Side-chain recognition between a minibinder and Nuclear receptor 2C2-associated protein

A lone arginine is the only basic residue in the patch of Nuclear receptor 2C2-associated protein considered here, a surface otherwise made mostly of acidic, amide and nonpolar side chains.

Target sequence: MIHSLVCPETVSRVSSVLNRNTRQFGKKHLFDQEEETCWNSDQGPSQWVVLQFPQRVCVSQLQIQFQGGFSSRQGHLEGSQRGEALRNIVVFYPKDDNSLQTFPVPPTEVDQLKVTFEDTTDLFGRVVIYHLRVLGRKAV

Starting minibinder, 67 residues: MELILEDGDKFSYTVEIEKNGKIYKEAYNLDVEKGEVTGGHLINDKDLIEEVEKKLIEKYKELKAAQ

In silico complex, binder last:
Amino acid sequence: MIHSLVCPETVSRVSSVLNRNTRQFGKKHLFDQEEETCWNSDQGPSQWVVLQFPQRVCVSQLQIQFQGGFSSRQGHLEGSQRGEALRNIVVFYPKDDNSLQTFPVPPTEVDQLKVTFEDTTDLFGRVVIYHLRVLGRKAV
Amino acid sequence: MELILEDGDKFSYTVEIEKNGKIYKEAYNLDVEKGEVTGGHLINDKDLIEEVEKKLIEKYKELKAAQ
């Protein structure tokens, strides 16, 4: 049985935040499970989220809800164990809509993940994401 | 509605929408040259969506007239 891997001890970073307004548009909104709040990135050719878990995890699924018009046509998941270079795990192709989308991930043991959003649908190269859920199991 | 980004005839706005005591912030883009409005509709309330669309149409007309 898989479950959400992000917890209060998980350290997160994002590529950018619209106008550096972390209160309104910051990364915490990716994981707060509130339907009205979101991470808004700033402008750029690509946007990313990095997660550092307090322990090794086996990731097997992503769930992402974008705001339509502010998504990416291509997503890229990389991972590693700390002290090692990131390696490719999977490339995925979101739909440009408001649905909570589910992406299968080859089960991969990591303690760090990077999700990169490329080929954004926004005129200014932003992404707007209401939920980013990383699902799997804690490593034994 | 707050203007967040501008590049030539392309504009991006954040629109605040209040529903049931919660404030939703949705982004919308206006491309004045193409006459295109794009944006997400996370809230599922036709009356609120219609109100936002009216405001965007008014803004579009202002921007078009300034050309």

All structures and binding outcomes described here come from computation, and none from measurement. Each mutant is made from, and compared with, the working design, the best sequence up to that point. Mutations always belong to the binder.

Mutant 1. K10F+S12D+L42V changes two residues in the binder's second strand and one in a loop. Their original contacts are unknown, because the starting design cannot be placed reliably on the target. The calculation disfavors the mutant. Its placement is also uncertain, so no contact explains the result, and the starting sequence remains the working design.

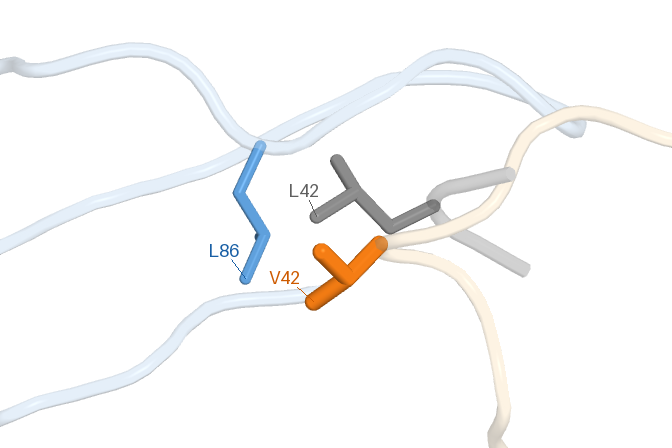
L42V near target L86, with the old binder laid onto the new pose; close-ups show the old side chain in gray, the new in orange and target residues in blue. These views use one predicted model apiece and draw its polar contacts as dashes; some don't hold up in repeat predictions, and the text doesn't count them.

Mutant 2. Y24W+A27N alters two third-strand residues, again without known partners. Predicted affinity is far higher, and this becomes the working design. A defined complex emerges, with binder W24 against target E35, E36 and Y130. Binder N27 rests on target F70 and hydrogen bonds to Q67, with a backbone bond as well. The broad indole and the new amide plausibly provide complementary anchors, although their contributions cannot be separated.

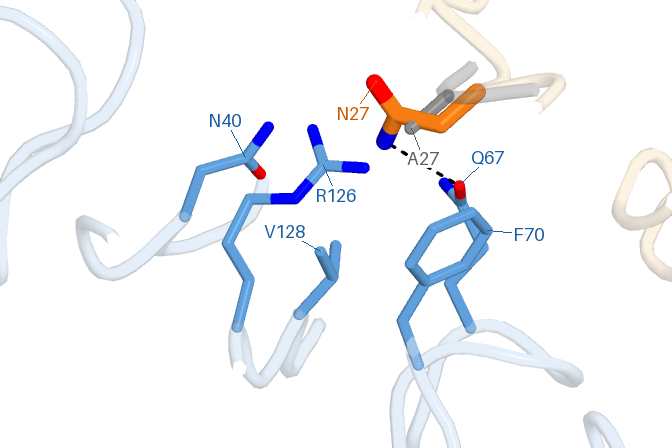
A27N among target N40, Q67, F70, R126 and V128.

Mutant 3. L5E+I23R replaces a first-strand leucine nestled among target L18, Q43, F124 and R126, and a third-strand isoleucine that grazes target E36. The pair is predicted to destabilize the complex greatly and is discarded. No reliable binding mode remains. Putting a carboxylate in a partly nonpolar niche is the likelier cost, even with target R126 nearby, but I23R may contribute.

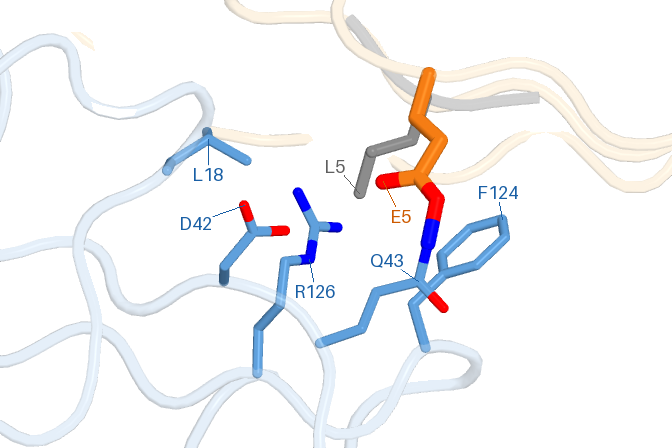
L5E with target L18, D42, Q43, F124 and R126.

Mutant 4. K25S+N27A shortens two third-strand side chains. Binder K25 hydrogen bonds to target Q24, binder N27 engages target Q67 and F70, and both make backbone bonds to Q67. Predicted affinity falls sharply, and the working design stands. The binder loses its defined placement, consistent with a need for the asparagine, though the lysine disappears at the same time.

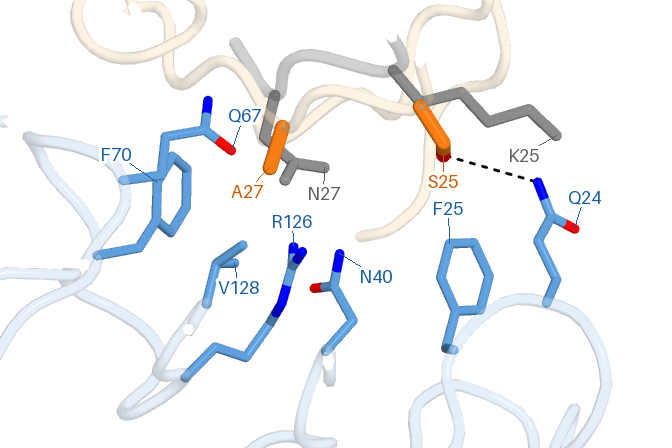
K25S+N27A with target Q24, F25, N40, Q67 and F70.

Mutant 5. D7G+F11M changes residues in the first and second strands that only brush target F124. The calculation strongly disfavors it, and neither mutation is kept. Such marginal contacts do not explain why the complex becomes uncertain. Glycine may loosen the binder's own sheet.

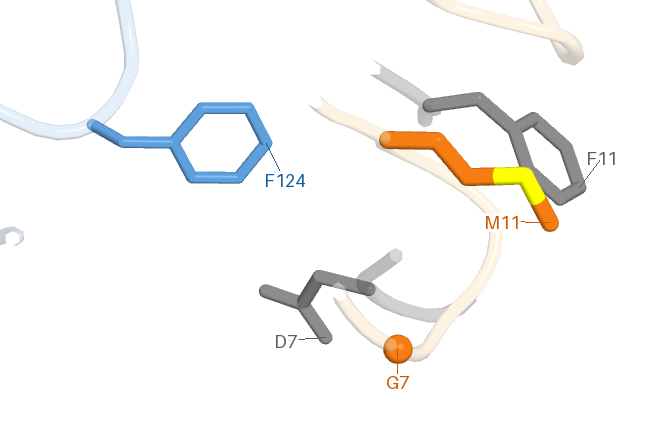
D7G+F11M beside target F124.

Mutant 6. I4Q+K22A replaces a first-strand isoleucine in light contact with target L18, N19 and R126, and a third-strand lysine that forms salt bridges with target E35 and E36. Predicted affinity is much lower, so the pair is dropped. The mutant has no dependable orientation. Alanine cannot pair with the glutamates, a plausible cost, though the effect of I4Q is not separable.

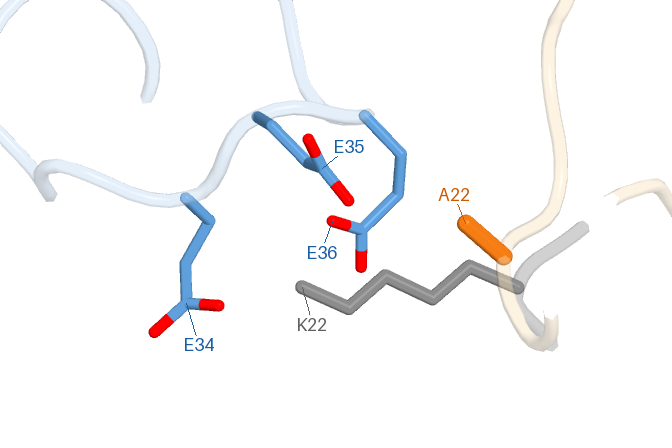
K22A near target E34, E35 and E36, with the mutant laid onto the earlier design's pose.

Mutant 7. K10F+W24I exchanges a lysine lying against target L123 and F124, and the tryptophan covering target E35, E36 and Y130. A large destabilization is predicted, and the working design is retained. The complex is no longer well defined. Isoleucine probably cannot replace the indole's flat surface, but K10F, also present in mutant 1, may share responsibility.

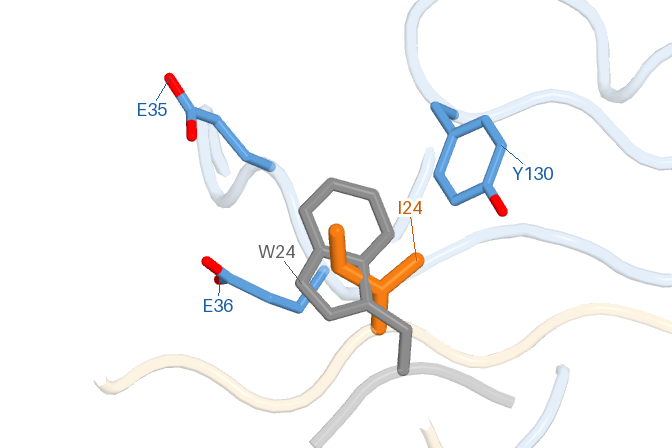
W24I with target E35, E36 and Y130.

Mutant 8. I4V+K25H+L42I spans the interface. Binder I4 skims target L18, N19 and R126, binder K25 bonds to target Q24 and Q67, and binder L42 leans on target N98 and Y130. The calculation strongly favors the combination, and all three mutations are carried forward. V4 now sits against target L18 and makes a backbone hydrogen bond to N19. H25 lies on target Q24 and F25, retaining the backbone bond to Q67. I42 keeps the leucine's partners and adds a backbone bond to target N98, while the main chains of binder H41 and target G68 pair. Compact side chains may let the backbones fit together better, although no single mutation can be credited.

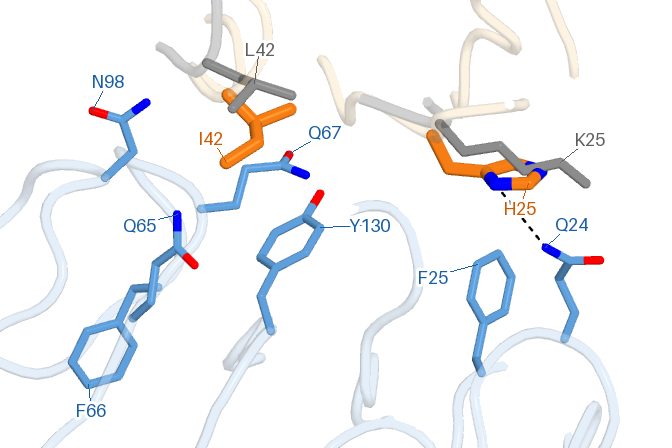
K25H+L42I with target Q24, F25, Q67, N98 and Y130.

Mutant 9. D7V+H25L+N29D alters the aspartate bordering target F124, the histidine on target Q24 and F25, and a third-strand asparagine that touches target L123 and hydrogen bonds to D122 and R126. Predicted affinity drops steeply, and the mutant is set aside. No trustworthy placement survives. Aspartate lacks the amide's donor group and could repel target D122, while leucine gives up the histidine's polar ring; either could matter.

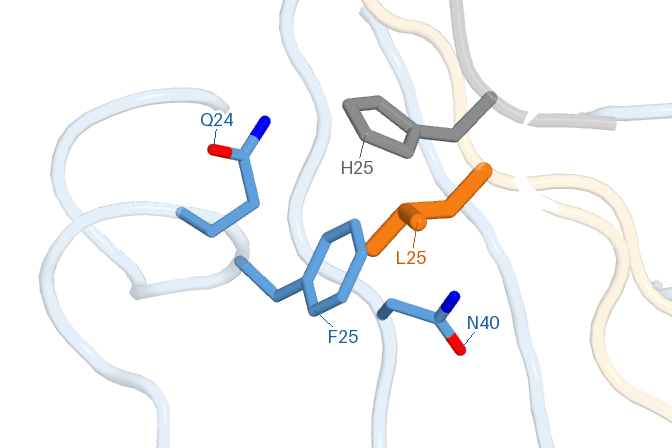
H25L near target Q24, F25 and N40, with the mutant laid onto the earlier design's pose.

Mutant 10. E6Q+G40L changes a first-strand glutamate at the edge of target F124 and a loop glycine that scarcely reaches target Q67, G68 and F70. The pair is predicted to stabilize the complex and enters the working design. Q6 stays peripheral, whereas L40 contacts target G68, D97 and N98 and makes backbone hydrogen bonds to Q67 and G68. This better-seated loop seems to outweigh losses elsewhere: the backbone bonds from binder V4 and H25 to target N19 and Q67, respectively, and the contact of binder K10 with target F124. Removing a negative charge may also help against this acidic site.

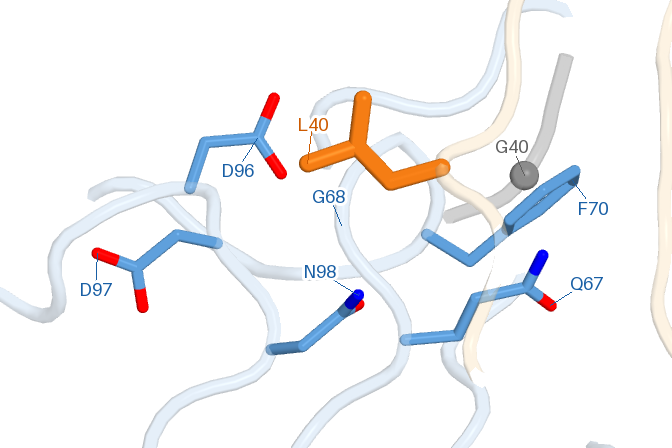
G40L with target Q67, G68, F70, D96, D97 and N98.

Mutant 11. W24K+N27Q+L40Q replaces the tryptophan on target E35, E36 and Y130, the asparagine now bonded to target N40 and Q67, and the leucine on target G68, D97 and N98. It is heavily disfavored by the calculation and is not adopted. K24 reaches only target E36, and binder K22 loses its salt bridge to target E35. Q27 gives up one bond to target Q67, while Q40 gains bonds to the backbone of target D96 and N98. These added polar contacts apparently cannot make up for the losses.

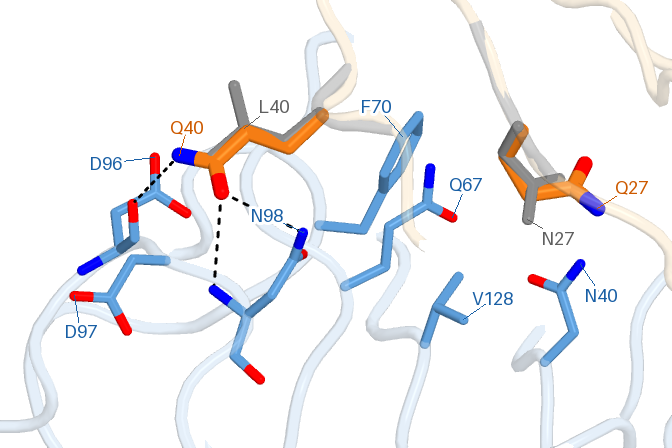
N27Q+L40Q with target N40, Q67, F70, D96, D97 and N98.

Mutant 12. V4I+W24R+I42S changes the valine on target L18, the same tryptophan, and the isoleucine against target Q67, N98 and Y130. Predicted affinity is far lower, leaving the working design in place. I4 still meets target L18 and S42 hydrogen bonds to target Y130, but R24 touches only target E36. Binder K22 loses its bridge to target E35, and binder L40 its contact with target D97. Together with mutant 11, this suggests that positive charge is no substitute for the indole, even beside glutamates.

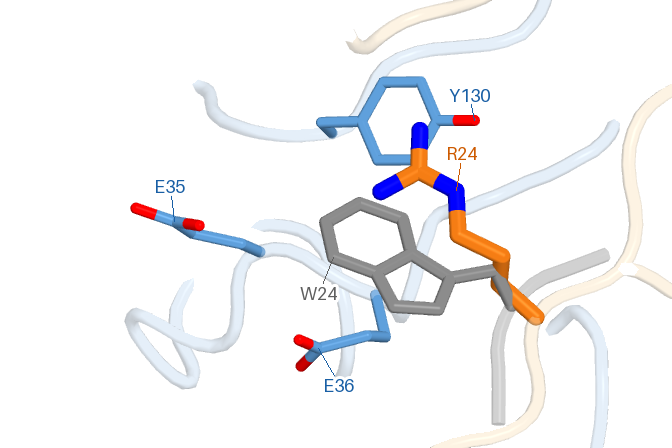
W24R with target E35, E36 and Y130.

Mutant 13. E16K+I57K+K61L affects one second-strand residue and two in the helix, none in lasting contact with the target. Predicted affinity is essentially unchanged, and the mutations are not retained. The new side chains also find no steady partner, which probably accounts for the indifference.

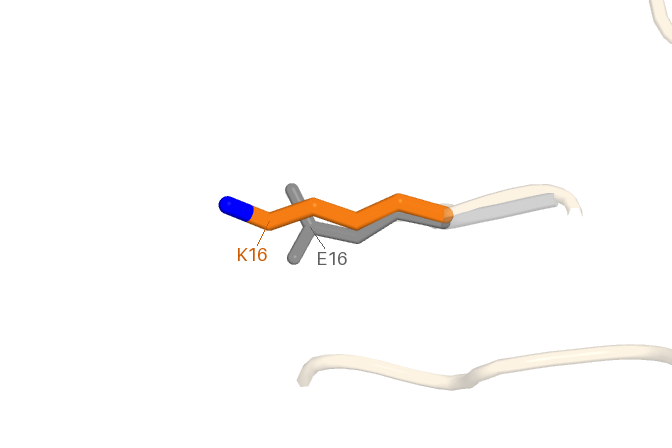
E16K, with no target residue near enough to draw.

Mutant 14. N20D+K46P changes a loop residue and a helix residue, neither of which consistently meets the target. The calculation shows no real preference, so the working design stays. Both replacements remain outside the interface, and even proline appears tolerated here.

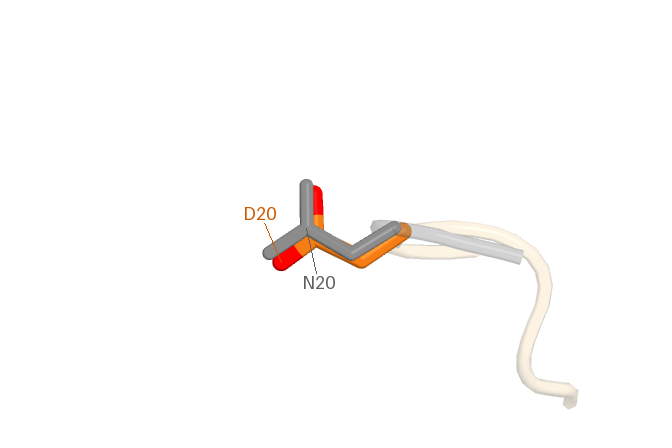
N20D, with no target residue within drawing range.

Mutant 15. V4L+N27H+L40E substitutes the valine on target L18, the asparagine at target N40, Q67 and F70, and the leucine on target G68, D97 and N98. The complex is predicted to be much less stable, and the mutant is rejected. L4 keeps the valine's partner. H27 gains packing against target F25 and V128 but loses one bond to Q67, and E40 adds hydrogen bonds to target N98. The missing amide and a carboxylate beside target D97 are plausible penalties despite the extra contacts.

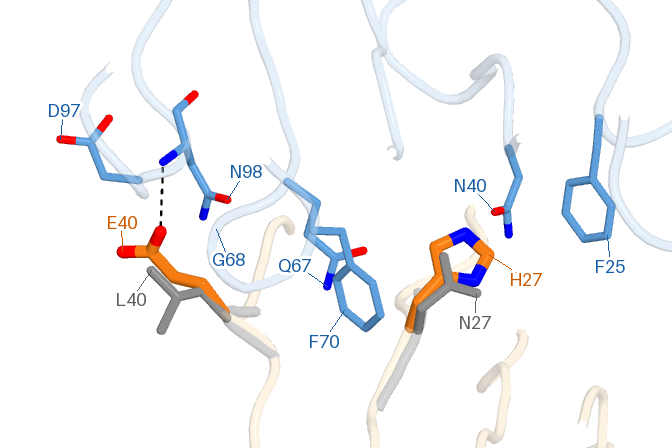
N27H+L40E with target F25, N40, Q67, G68, F70, D97 and N98.

Mutant 16. F11I+H25Y+I42F changes the phenylalanine fringing target F124, the histidine on target Q24 and F25, and the isoleucine on target Q67, N98 and Y130. Much lower predicted affinity rules it out. I11 remains marginal. Y25 hydrogen bonds to target Q24 but lacks a backbone bond that the histidine makes to target Y130, and F42 trades target Q67 for Q65. The larger rings may disturb the close fit.

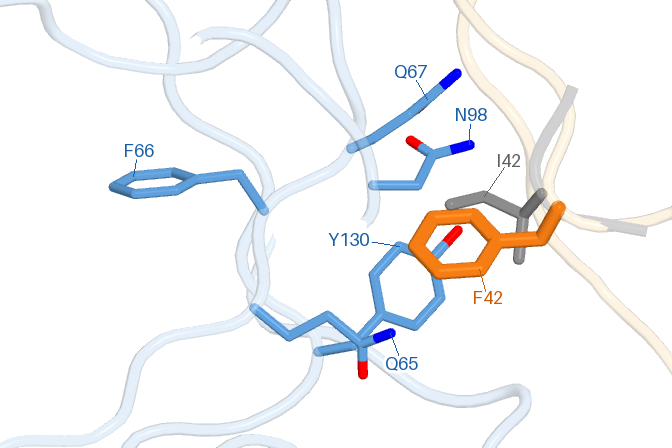
I42F with target Q65, F66, Q67, N98 and Y130.

Mutant 17. T14I+K19Y+V32L replaces a second-strand threonine that just reaches target F25, along with strand and loop residues lacking steady target contacts. Predicted affinity is higher, and all three join the working design. I14 settles against target F25, while Y19 and L32 stay outside the interface. Binder K22 gains a salt bridge to target E36, and binder N27 takes over from N29 in bonding to target R126. Nonpolar packing by I14 is the simplest explanation, although it is not tested alone.

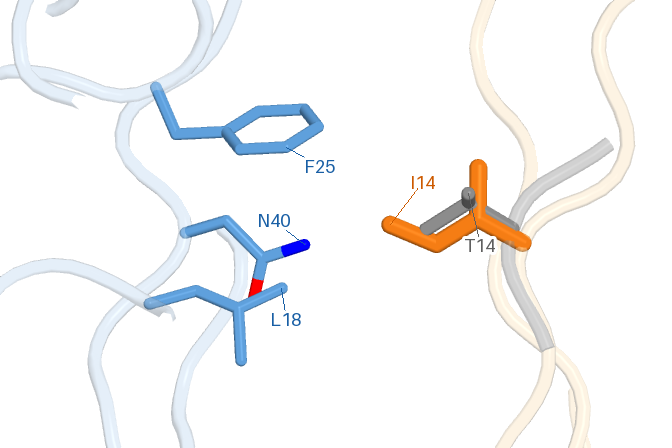
T14I with target L18, F25 and N40.

Mutant 18. W24K+E26Q+N27K alters the third strand, where the tryptophan covers target E35 and E36, the glutamate grazes target Q67, and the asparagine bonds to target N40, Q67 and R126. The calculation disfavors it by a wide margin, and it is not kept. K24 contacts only target E36. K27 lies against target N40, F70 and V128, but of the hydrogen bonds only the backbone one to Q67 persists. Binder N29 regains target R126, yet binder K22 loses its bridge to target E35 and binder H25 its packing on target Q24 and F25. Flexible lysines seem to reproduce neither the ring's surface nor the amide's bonding pattern.

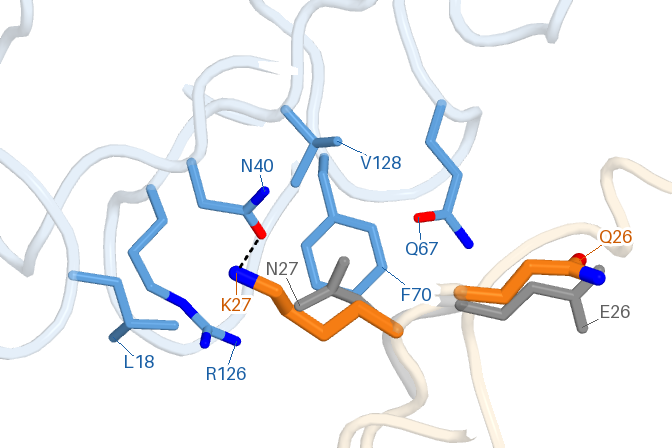
E26Q+N27K with target L18, N40, Q67, F70, R126 and V128.

The best design overall is mutant 17, with far higher predicted affinity than the start. It carries I4V+E6Q+T14I+K19Y+Y24W+K25H+A27N+V32L+G40L+L42I.

Final sequence: MELVLQDGDKFSYIVEIEYNGKIWHENYNLDLEKGEVTGLHIINDKDLIEEVEKKLIEKYKELKAAQ

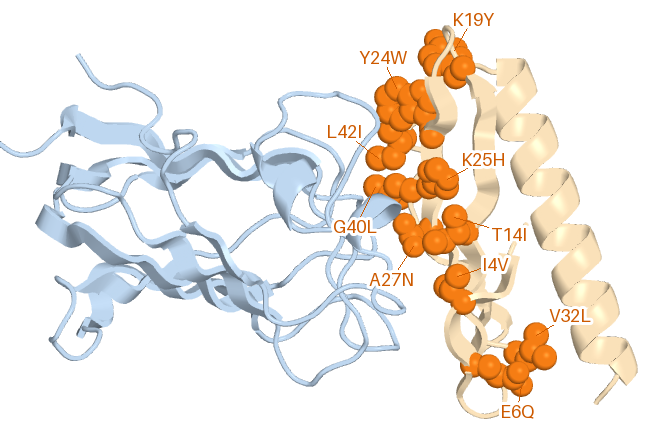
The final complex, with the target pale blue, the binder pale orange and side chains that differ from the start as orange spheres.

The predictions favor an interface carried by the binder's third strand and the loop at positions 40 to 42, although every preference is inferred from mutations made in groups. Position 27 suits a short amide that can both donate and accept hydrogen bonds among target N40, Q67 and R126. Target E35 and E36 are best met by tryptophan at binder position 24, with lysine at 22 supplying the charge. Histidine at 25 fits target Q24 and F25, and a neutral amide at 29 suits target D122. Around these, the calculation favors aliphatic side chains: valine at 4 and leucine at 5 by target L18, isoleucine at 14 on target F25, and leucine at 40 and isoleucine at 42 around target N98, where the loop also makes backbone hydrogen bonds.

The predictions disfavor combinations that put acids at binder positions 5, 29 or 40, remove the lysine at 22, replace the tryptophan at 24 or the asparagine at 27, or bring larger rings to 25 and 42. Extra hydrogen bonds or nominally complementary charges do not raise predicted affinity in the mutants that give up these close fits.